# An antibody Fv against a cupin domain: reading the interface

The starting design is an antibody Fv that sits against the loops and neighbouring strands of a cupin type-2 domain-containing protein from Verrucomicrobiota.

Target sequence: MSFLNLEQLPFVGMSYEFAGEKQGAPFSAYIVTAKPGQGPPLHTHPYVEVAFTLEGCATITVGEETHEVNDGGIVVIPANTPHRFVNTGDATLRQIGIHASPRFIQTNLA

Starting design: VH: QVQLVQSGAEVKKPGASVKVSCKASGYIYEYMRIHWVRQAPGQGLEWMGYIRLSDGKTKYNEKFKGKATMTSDTSASTAYMELSSLRSDDTAVYYCARLRGPGFLGWAYWGQGTTVTVSS VL: DIVMTQSPSTLSASVGDRVTITCKASQSIYKELAWYQQKPGKAPKLLISDASTLQSGVPSRFSGSGSGTEFTLTISSLQPDDFATYFCQQHFSTPATFGQGTKLEIK

In silico complex, binder last:
Amino acid sequence: MSFLNLEQLPFVGMSYEFAGEKQGAPFSAYIVTAKPGQGPPLHTHPYVEVAFTLEGCATITVGEETHEVNDGGIVVIPANTPHRFVNTGDATLRQIGIHASPRFIQTNLA
Amino acid sequence: QVQLVQSGAEVKKPGASVKVSCKASGYIYEYMRIHWVRQAPGQGLEWMGYIRLSDGKTKYNEKFKGKATMTSDTSASTAYMELSSLRSDDTAVYYCARLRGPGFLGWAYWGQGTTVTVSS
Amino acid sequence: DIVMTQSPSTLSASVGDRVTITCKASQSIYKELAWYQQKPGKAPKLLISDASTLQSGVPSRFSGSGSGTEFTLTISSLQPDDFATYFCQQHFSTPATFGQGTKLEIK
Repeated sequence: MSFLNLEQLPFVGMSYEFAGEKQGAPFSAYIVTAKPGQGPPLHTHPYVEVAFTLEGCATITVGEETHEVNDGGIVVIPANTPHRFVNTGDATLRQIGIHASPRFIQTNLA
Repeated sequence: QVQLVQSGAEVKKPGASVKVSCKASGYIYEYMRIHWVRQAPGQGLEWMGYIRLSDGKTKYNEKFKGKATMTSDTSASTAYMELSSLRSDDTAVYYCARLRGPGFLGWAYWGQGTTVTVSS
Repeated sequence: DIVMTQSPSTLSASVGDRVTITCKASQSIYKELAWYQQKPGKAPKLLISDASTLQSGVPSRFSGSGSGTEFTLTISSLQPDDFATYFCQQHFSTPATFGQGTKLEIK
């Protein structure tokens, strides 16, 4: 059993990384703190991802669909589906992306 | 060179309406929002809502729903705010404001303010 | 709505003094706080964002600190141009909310 603080996790790009394999968990998560205009390039994972938007405004693309998501929005991203988001608001986007894998695996498409 | 230029002062009677404009110039980016802020005489600042210039999407502070209507003219890079059914307590300076741009936080650019005076 | 409370409401000080203005949030806003300076008849001027990020063109005597619910604006050596009203503003959630202001007056 481990007690952690967010700031003890690696910060890469716009996210804190919770790697499940390092913590004995079957899942990994990105804790996103993206500034306006930030977001990853279009990419895929060989597993499902569920994104929970806690605060802010994101424009999220999954496959060929694009939707604006606000506080409380939940997006389920199927395995091997191209997706990305961008913070299209004026405040920090706070989002949790749960990856159904103890390891982060990502293939960038652009 | 970024500027927000607002329309001039207005004097109105109770029950009238007023439409304030805010013209943005200089660097303008996709998803840019124009925020409206009210400051009553001797009082602090109140956020009223925003409009996104690119598509006119709005969000209102619940306190001002039904009082304020925000619109935009994307081709003129101009945001508008109309106040309806004016009362004496609508007397205030109304500001527009925006972010500097992507990657920044806080409202770096403000219009000069538009004074609206409601008196009988 | 997140309530922002500033203290003091009025502060009297002399040129050269170190002054501190405090802002409290009714819930955690992490570091999502801005400070503005406003002079009579003028629009607010952004001084600091993200609790501590000094804006371009703002003198280095201004600094901000804090996280969570308590934040401070510090002016290390007060200059004549610094007599104004100061507002904090959370940029964490909608509606954006401001503190009631702190008027900094010459003693």

All structures and outcomes here are computed predictions, with no experimental check. Numbering runs sequentially along each chain, without an antibody numbering scheme. Binder residues are marked VH or VL; residues with no chain label belong to the target.

One target loop runs from Thr88 to Thr92. VH Tyr31 rests on Thr88, VH Arg33 lies against Gly89 and Asp90, and hydrogen bonds join VH His35 to Asp90 and VL Glu32 to Thr92. A second loop carries Pro36, whose backbone hydrogen-bonds to that of VH Gly103. VH Leu99 and VH Leu105 each touch both loops. Around this centre, VH Arg52 and VH Lys57 form salt bridges with Glu68, VL Asp50 pairs with Lys35, and VL Tyr30 and VL Phe92 meet Arg94.

## The Pro36 loop and the Arg94 strand

Step 1 combines VH L99I with VH F104I and is predicted to be strongly deleterious relative to the starting design, our baseline. Both positions lie in CDR-H3, where VH Leu99 fits against Pro36 and Asp90 while VH Phe104 only grazes Pro36. The variant cannot be placed reliably on the target, so its contacts are unknown. Isoleucine branches next to the backbone and may reshape the binder loop, but neither substitution can be blamed individually.

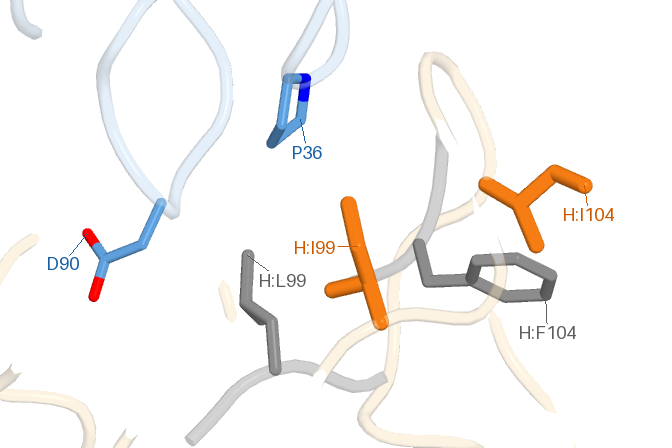
VH L99I and VH F104I beside Pro36 and Asp90, with old side chains in gray, new ones in orange and target residues in blue. The close-ups each come from a single predicted structure, whose polar contacts are dashed; the text follows the consensus of the predictions, so the two can differ.

In step 2, VL Y30F and VL F92W together are predicted to be deleterious. In the baseline, both rings lie against Arg94, and VL Tyr30 in CDR-L1 also hydrogen-bonds to it. Phenylalanine lacks the tyrosine hydroxyl, and tryptophan needs more room in CDR-L3. Either could matter, though the variant's position is too uncertain to tell.

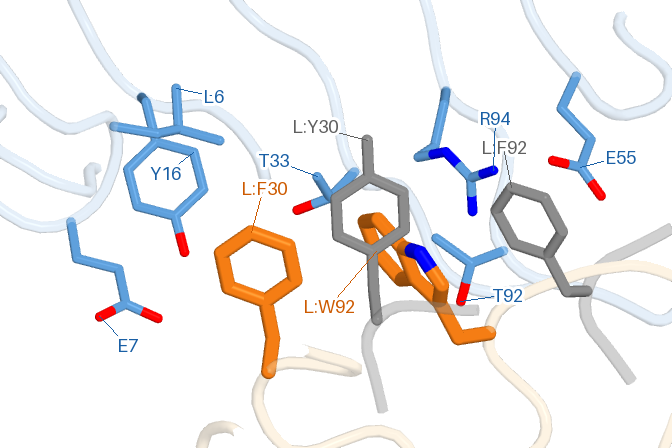
VL Y30F and VL F92W, with target residues including Glu55, Thr92 and Arg94.

A strongly deleterious effect is predicted for step 3, VH P102T with VL S93L. VH Pro102 only brushes Pro36 and Gly37, and VL Ser93 hardly reaches Glu55. These slight contacts do not explain the result, and the variant has no dependable placement. One possibility is that the substitutions alter the shapes of the binder's own loops.

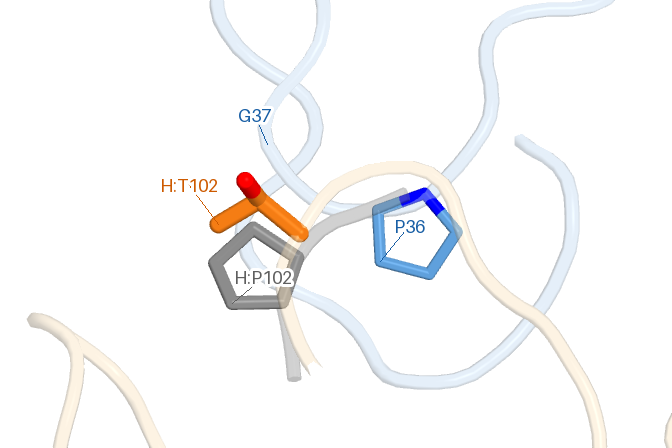
VH P102T next to Pro36 and Gly37.

## Around Asp90, Ala91 and Lys35

Step 4 pairs VH R33Y with VH L99V, and the prediction is strongly deleterious. VH Arg33 in CDR-H1 normally covers Gly89 and Asp90, while VH Leu99 spans Pro36 and Asp90. No trustworthy arrangement emerges for the variant. The shorter valine may fail to fill the space between the target loops, but its effect cannot be separated from the tyrosine's.

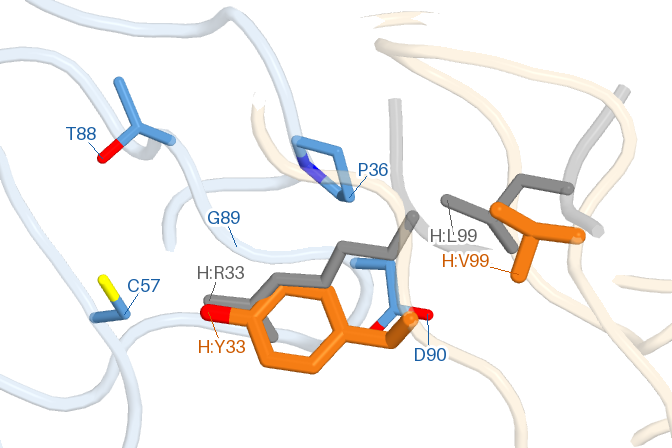
VH R33Y and VH L99V near Pro36, Thr88, Gly89 and Asp90.

VH R33K and VL F92L, in step 5, are predicted to be deleterious. Lysine keeps the positive charge but lacks the flat guanidinium group of the arginine beside Gly89 and Asp90. Leucine stays hydrophobic but removes the ring beside Arg94. The new contacts are unresolved, so a preference for flat side chains at either site is only an inference.

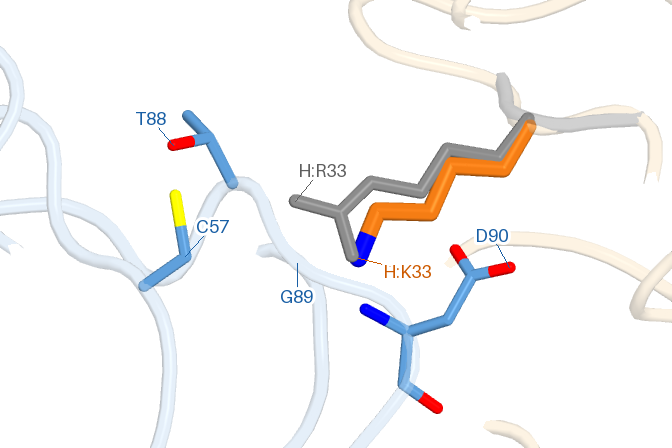
VH R33K laid onto the baseline pose, beside Thr88, Gly89 and Asp90.

Step 6 makes a single substitution, VH L105S, which is predicted to be strongly deleterious. This CDR-H3 leucine nestles against Pro36 and Ala91, a small nonpolar patch formed by both target loops. Serine is probably too short and polar to cover it, and the variant finds no convincing position.

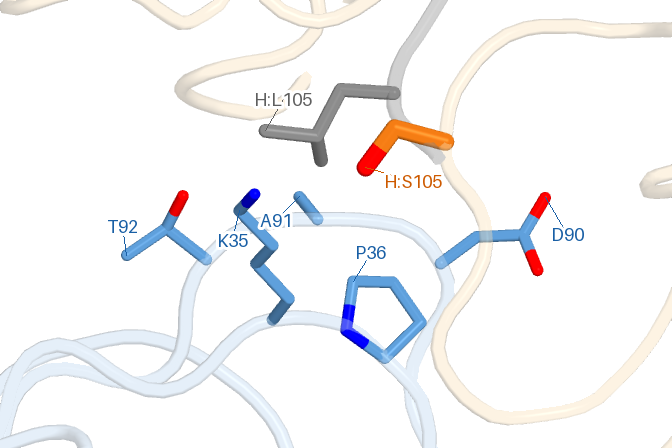
VH L105S among Lys35, Pro36, Asp90, Ala91 and Thr92.

For VH L105F, step 7, the predicted effect is also strongly deleterious. Phenylalanine could offer Pro36 and Ala91 plenty of nonpolar surface, yet the complex is again poorly defined. Taken with the serine result, this suggests that size and shape matter here as well as hydrophobicity.

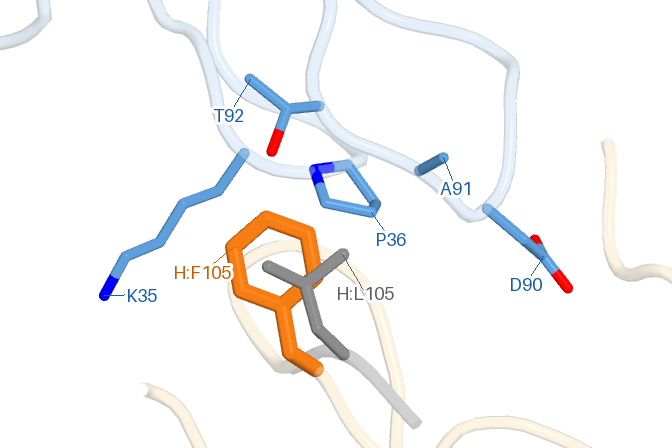
VH L105F with Pro36, Ala91 and neighbouring target residues.

Step 8 takes VH L99I on its own and is predicted to be strongly deleterious. Leucine's contacts with Pro36 and Asp90 give way to an uncertain placement, so the VH Phe104 change in step 1 is not needed for a large loss. In this background, merely moving a side-chain branch seems enough to unsettle the fit.

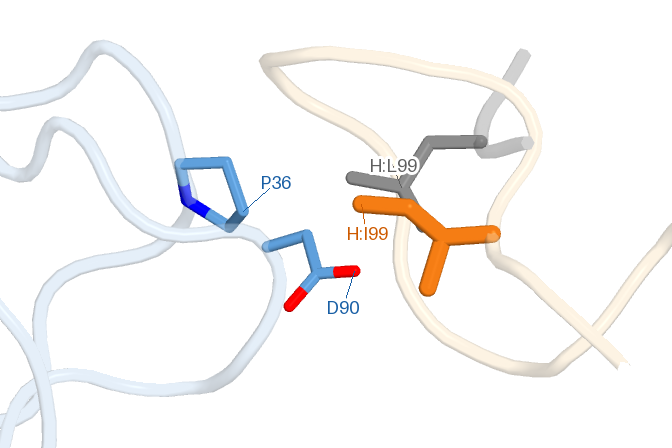
VH L99I beside Pro36 and Asp90.

With VL D50L in step 9, the prediction is strongly deleterious. VL Asp50 in CDR-L2 forms a salt bridge with Lys35, which leucine cannot do. Although the variant's contacts cannot be read, leaving that lysine without its charged partner is a likely cost.

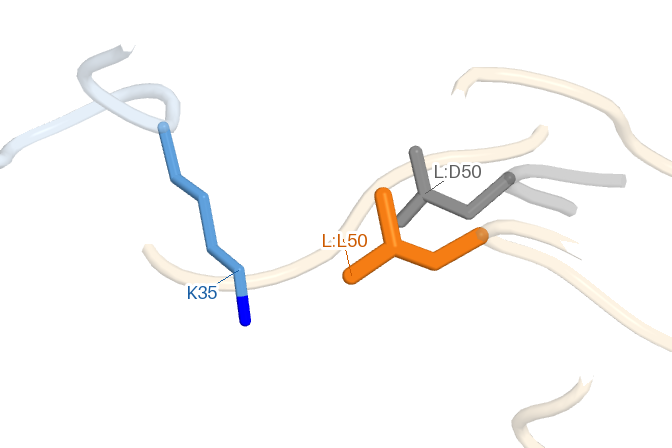
VL D50L next to Lys35.

Step 10 brings together VH L99E and VH G103A, a pair predicted to be strongly deleterious. Glutamate puts a negative charge where leucine touches Pro36 and the acidic Asp90. Alanine restricts the backbone where glycine hydrogen-bonds to Pro36. Repulsion and backbone strain are both plausible, but there is no reliable structure to distinguish them.

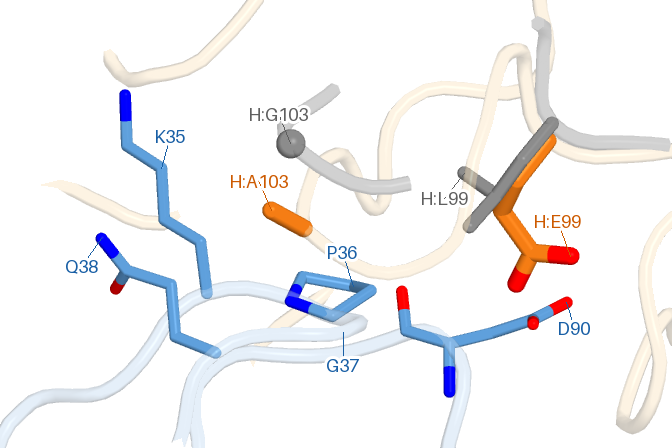
VH L99E and VH G103A laid onto the baseline pose, near Pro36, Gly37 and Asp90.

## CDR-L3 and the VH contacts with both loops

Step 11, VL A96Y, is predicted to be beneficial. The CDR-L3 alanine makes no consistent target contact, whereas tyrosine hydrogen-bonds to Asp90 and leans on Ala91. VH Arg33 also gains a salt bridge with Asp90. The longer side chain appears to span unused space and deliver a polar tip to the loop. This variant replaces the starting design as the baseline.

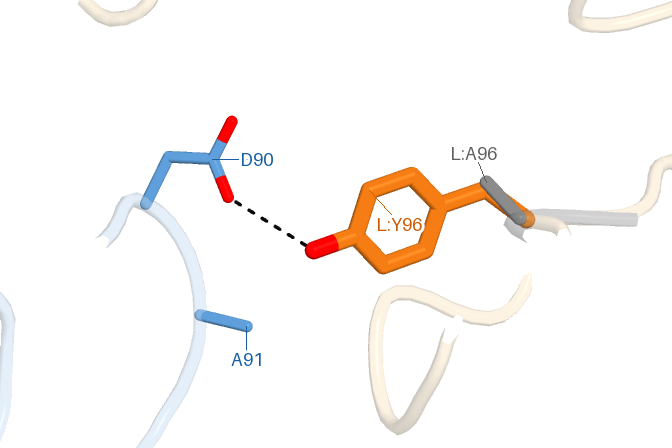
VL A96Y beside Asp90 and Ala91.

In step 12, VH L105K plus VL F92I is predicted to be strongly deleterious. In the baseline, VH Leu105 now touches Lys35 as well as Pro36 and Ala91, and VL Phe92 touches Glu55 and Arg94. The variant has no clear placement. Lysine would bring charge to a nonpolar patch beside another lysine, and isoleucine removes an aromatic face, so either may contribute.

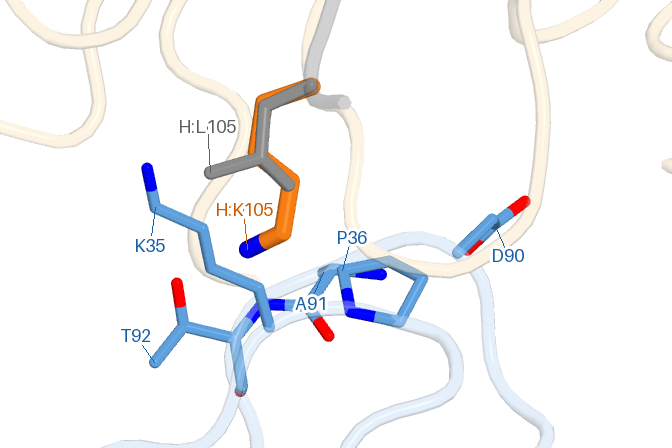
VH L105K laid onto the baseline pose, near Lys35, Pro36 and Ala91.

Step 13 combines VH L99I with VL F92Y, and the predicted effect is beneficial. VH Ile99 keeps leucine's contacts with Pro36 and Asp90. VL Tyr92 stays against Arg94 but no longer rests on Glu55. Elsewhere, VL Glu32 settles against Thr92, while VL Tyr96 loses its hydrogen bond to Asp90 and its contact with Ala91. This mixed exchange does not clearly explain the gain.

Both substitutions enter the baseline. Compare step 8: the same isoleucine is accommodated here, alongside VL Tyr92 and VL Tyr96, which suggests that its effect depends on the rest of the interface. It does not follow that isoleucine itself helps.

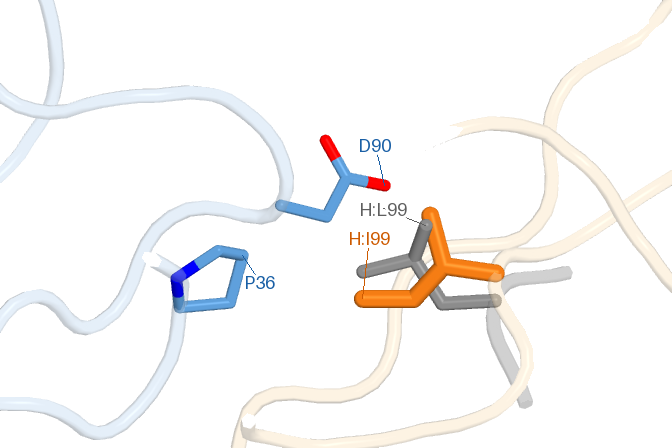
VH L99I with Pro36 and Asp90.

VH R33Y and VH I99L, in step 14, are predicted to be beneficial. VH Tyr33 covers Gly89 and Asp90 as arginine does and adds a hydrogen bond to the Thr88 backbone. The restored VH Leu99 keeps the contact with Pro36 but not with Asp90. VH Arg52 also gains a hydrogen bond to the Thr88 backbone, VH Tyr50 comes against Asp90, and VH His35 trades its hydrogen bond to Asp90 for packing. VL Glu32 loses its packing against Thr92.

The pair is carried forward and may seat VH more closely along this loop. Step 4 also contains VH R33Y, but with VH Val99 and neither new VL tyrosine, so the gain belongs to this combination in this background.

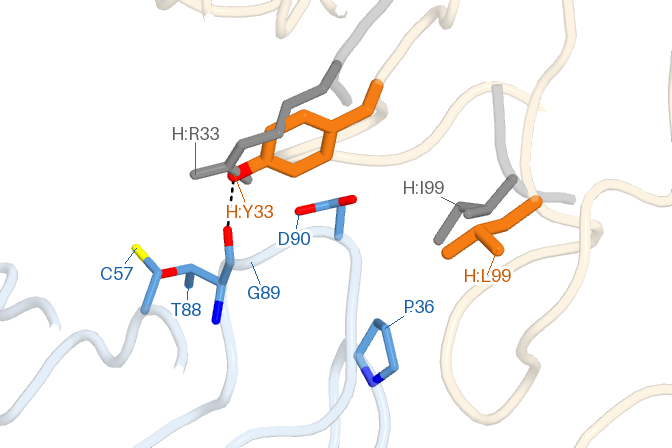
VH R33Y and VH I99L near Pro36, Thr88, Gly89 and Asp90.

## CDR-H1 and CDR-H3 near Thr88 and Gly37

Step 15, VH Y33F with VH L105F, is predicted to be deleterious. VH Phe33 still covers Gly89 and Asp90 but has no hydroxyl to bond to the Thr88 backbone. VH Phe105 retains leucine's contacts with Lys35, Pro36 and Ala91 and also reaches Thr92. The lost hydrogen bond may matter, although step 7 suggests that the bulkier VH Phe105 could itself be responsible.

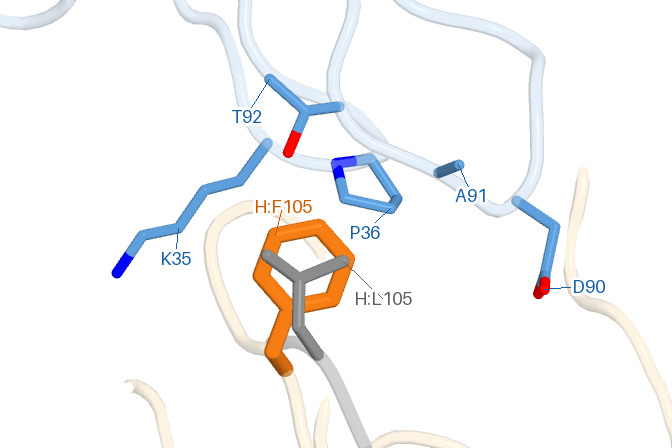
VH L105F among Lys35, Pro36, Ala91 and Thr92.

A deleterious outcome is predicted for VH Y31R in step 16. Arginine preserves tyrosine's contact with Thr88 and adds a salt bridge to Glu68, so the contacts alone do not explain the loss. Glu68 already pairs with VH Arg52 and VH Lys57, and further positive charge may not repay the loss of the ring.

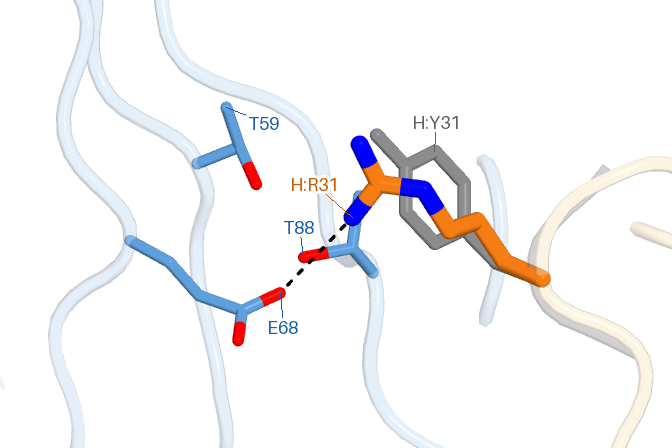
VH Y31R beside Thr59, Glu68 and Thr88.

Step 17, VH P102I, is predicted to be neutral. Proline skims Pro36 and Gly37, while isoleucine rests more fully on Gly37 with no evident advantage. Proline therefore seems dispensable in this background, but the baseline stays unchanged.

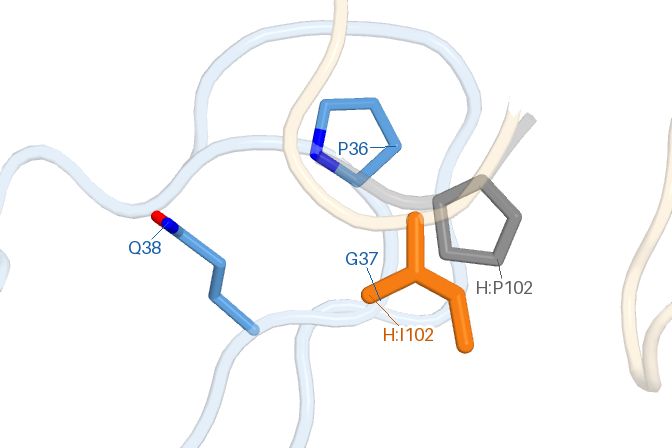
VH P102I next to Pro36, Gly37 and Gln38.

## The interface as a whole

The best design overall comes from step 14. It differs from the start by VH R33Y, VL F92Y and VL A96Y and is predicted to be far better, with moderate confidence in the modelled interface.

Final design: VH: QVQLVQSGAEVKKPGASVKVSCKASGYIYEYMYIHWVRQAPGQGLEWMGYIRLSDGKTKYNEKFKGKATMTSDTSASTAYMELSSLRSDDTAVYYCARLRGPGFLGWAYWGQGTTVTVSS VL: DIVMTQSPSTLSASVGDRVTITCKASQSIYKELAWYQQKPGKAPKLLISDASTLQSGVPSRFSGSGSGTEFTLTISSLQPDDFATYFCQQHYSTPYTFGQGTKLEIK

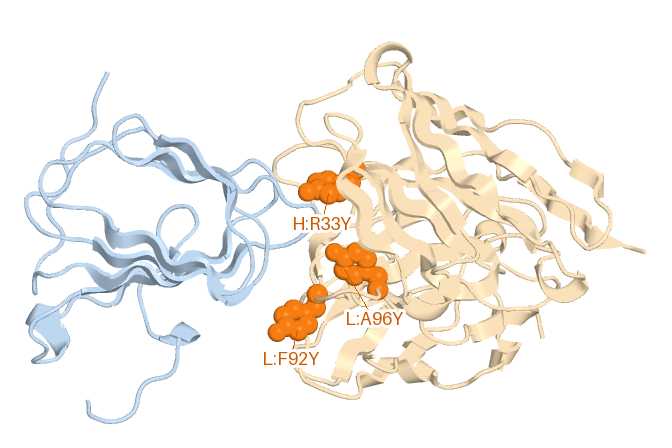
The whole final complex, with the target in pale blue, the binder in pale orange and side chains that differ from the start as orange spheres.

The predictions favor tyrosines that combine packing with hydrogen bonding around the Asp90 loop and the nearby strand. In the final model, VH Tyr33 bonds to the Thr88 backbone, VL Tyr92 to Glu55 and VL Tyr96 to Asp90, although the two VL bonds vary between baselines. Only VL Tyr96 has its benefit isolated by a single substitution.

At Pro36, they favor leucine at VH 105 and leucine, or in a suitable background isoleucine, at VH 99, with VH Gly103 retained for its backbone hydrogen bond. Around the rim, they favor an acid at VL 50 for Lys35 and tyrosine over arginine at VH 31 for Thr88. The best design also keeps VH Arg52 and VH Lys57 facing Glu68, and VL Tyr30 and VL Glu32 facing Arg94.

The predictions argue against a small polar or bulky aromatic residue at VH 105 and against removing the partner of Lys35. More tentatively, since the evidence comes from paired substitutions, they disfavor charge at VH 99 or VH 105 and aliphatic side chains at VL 92.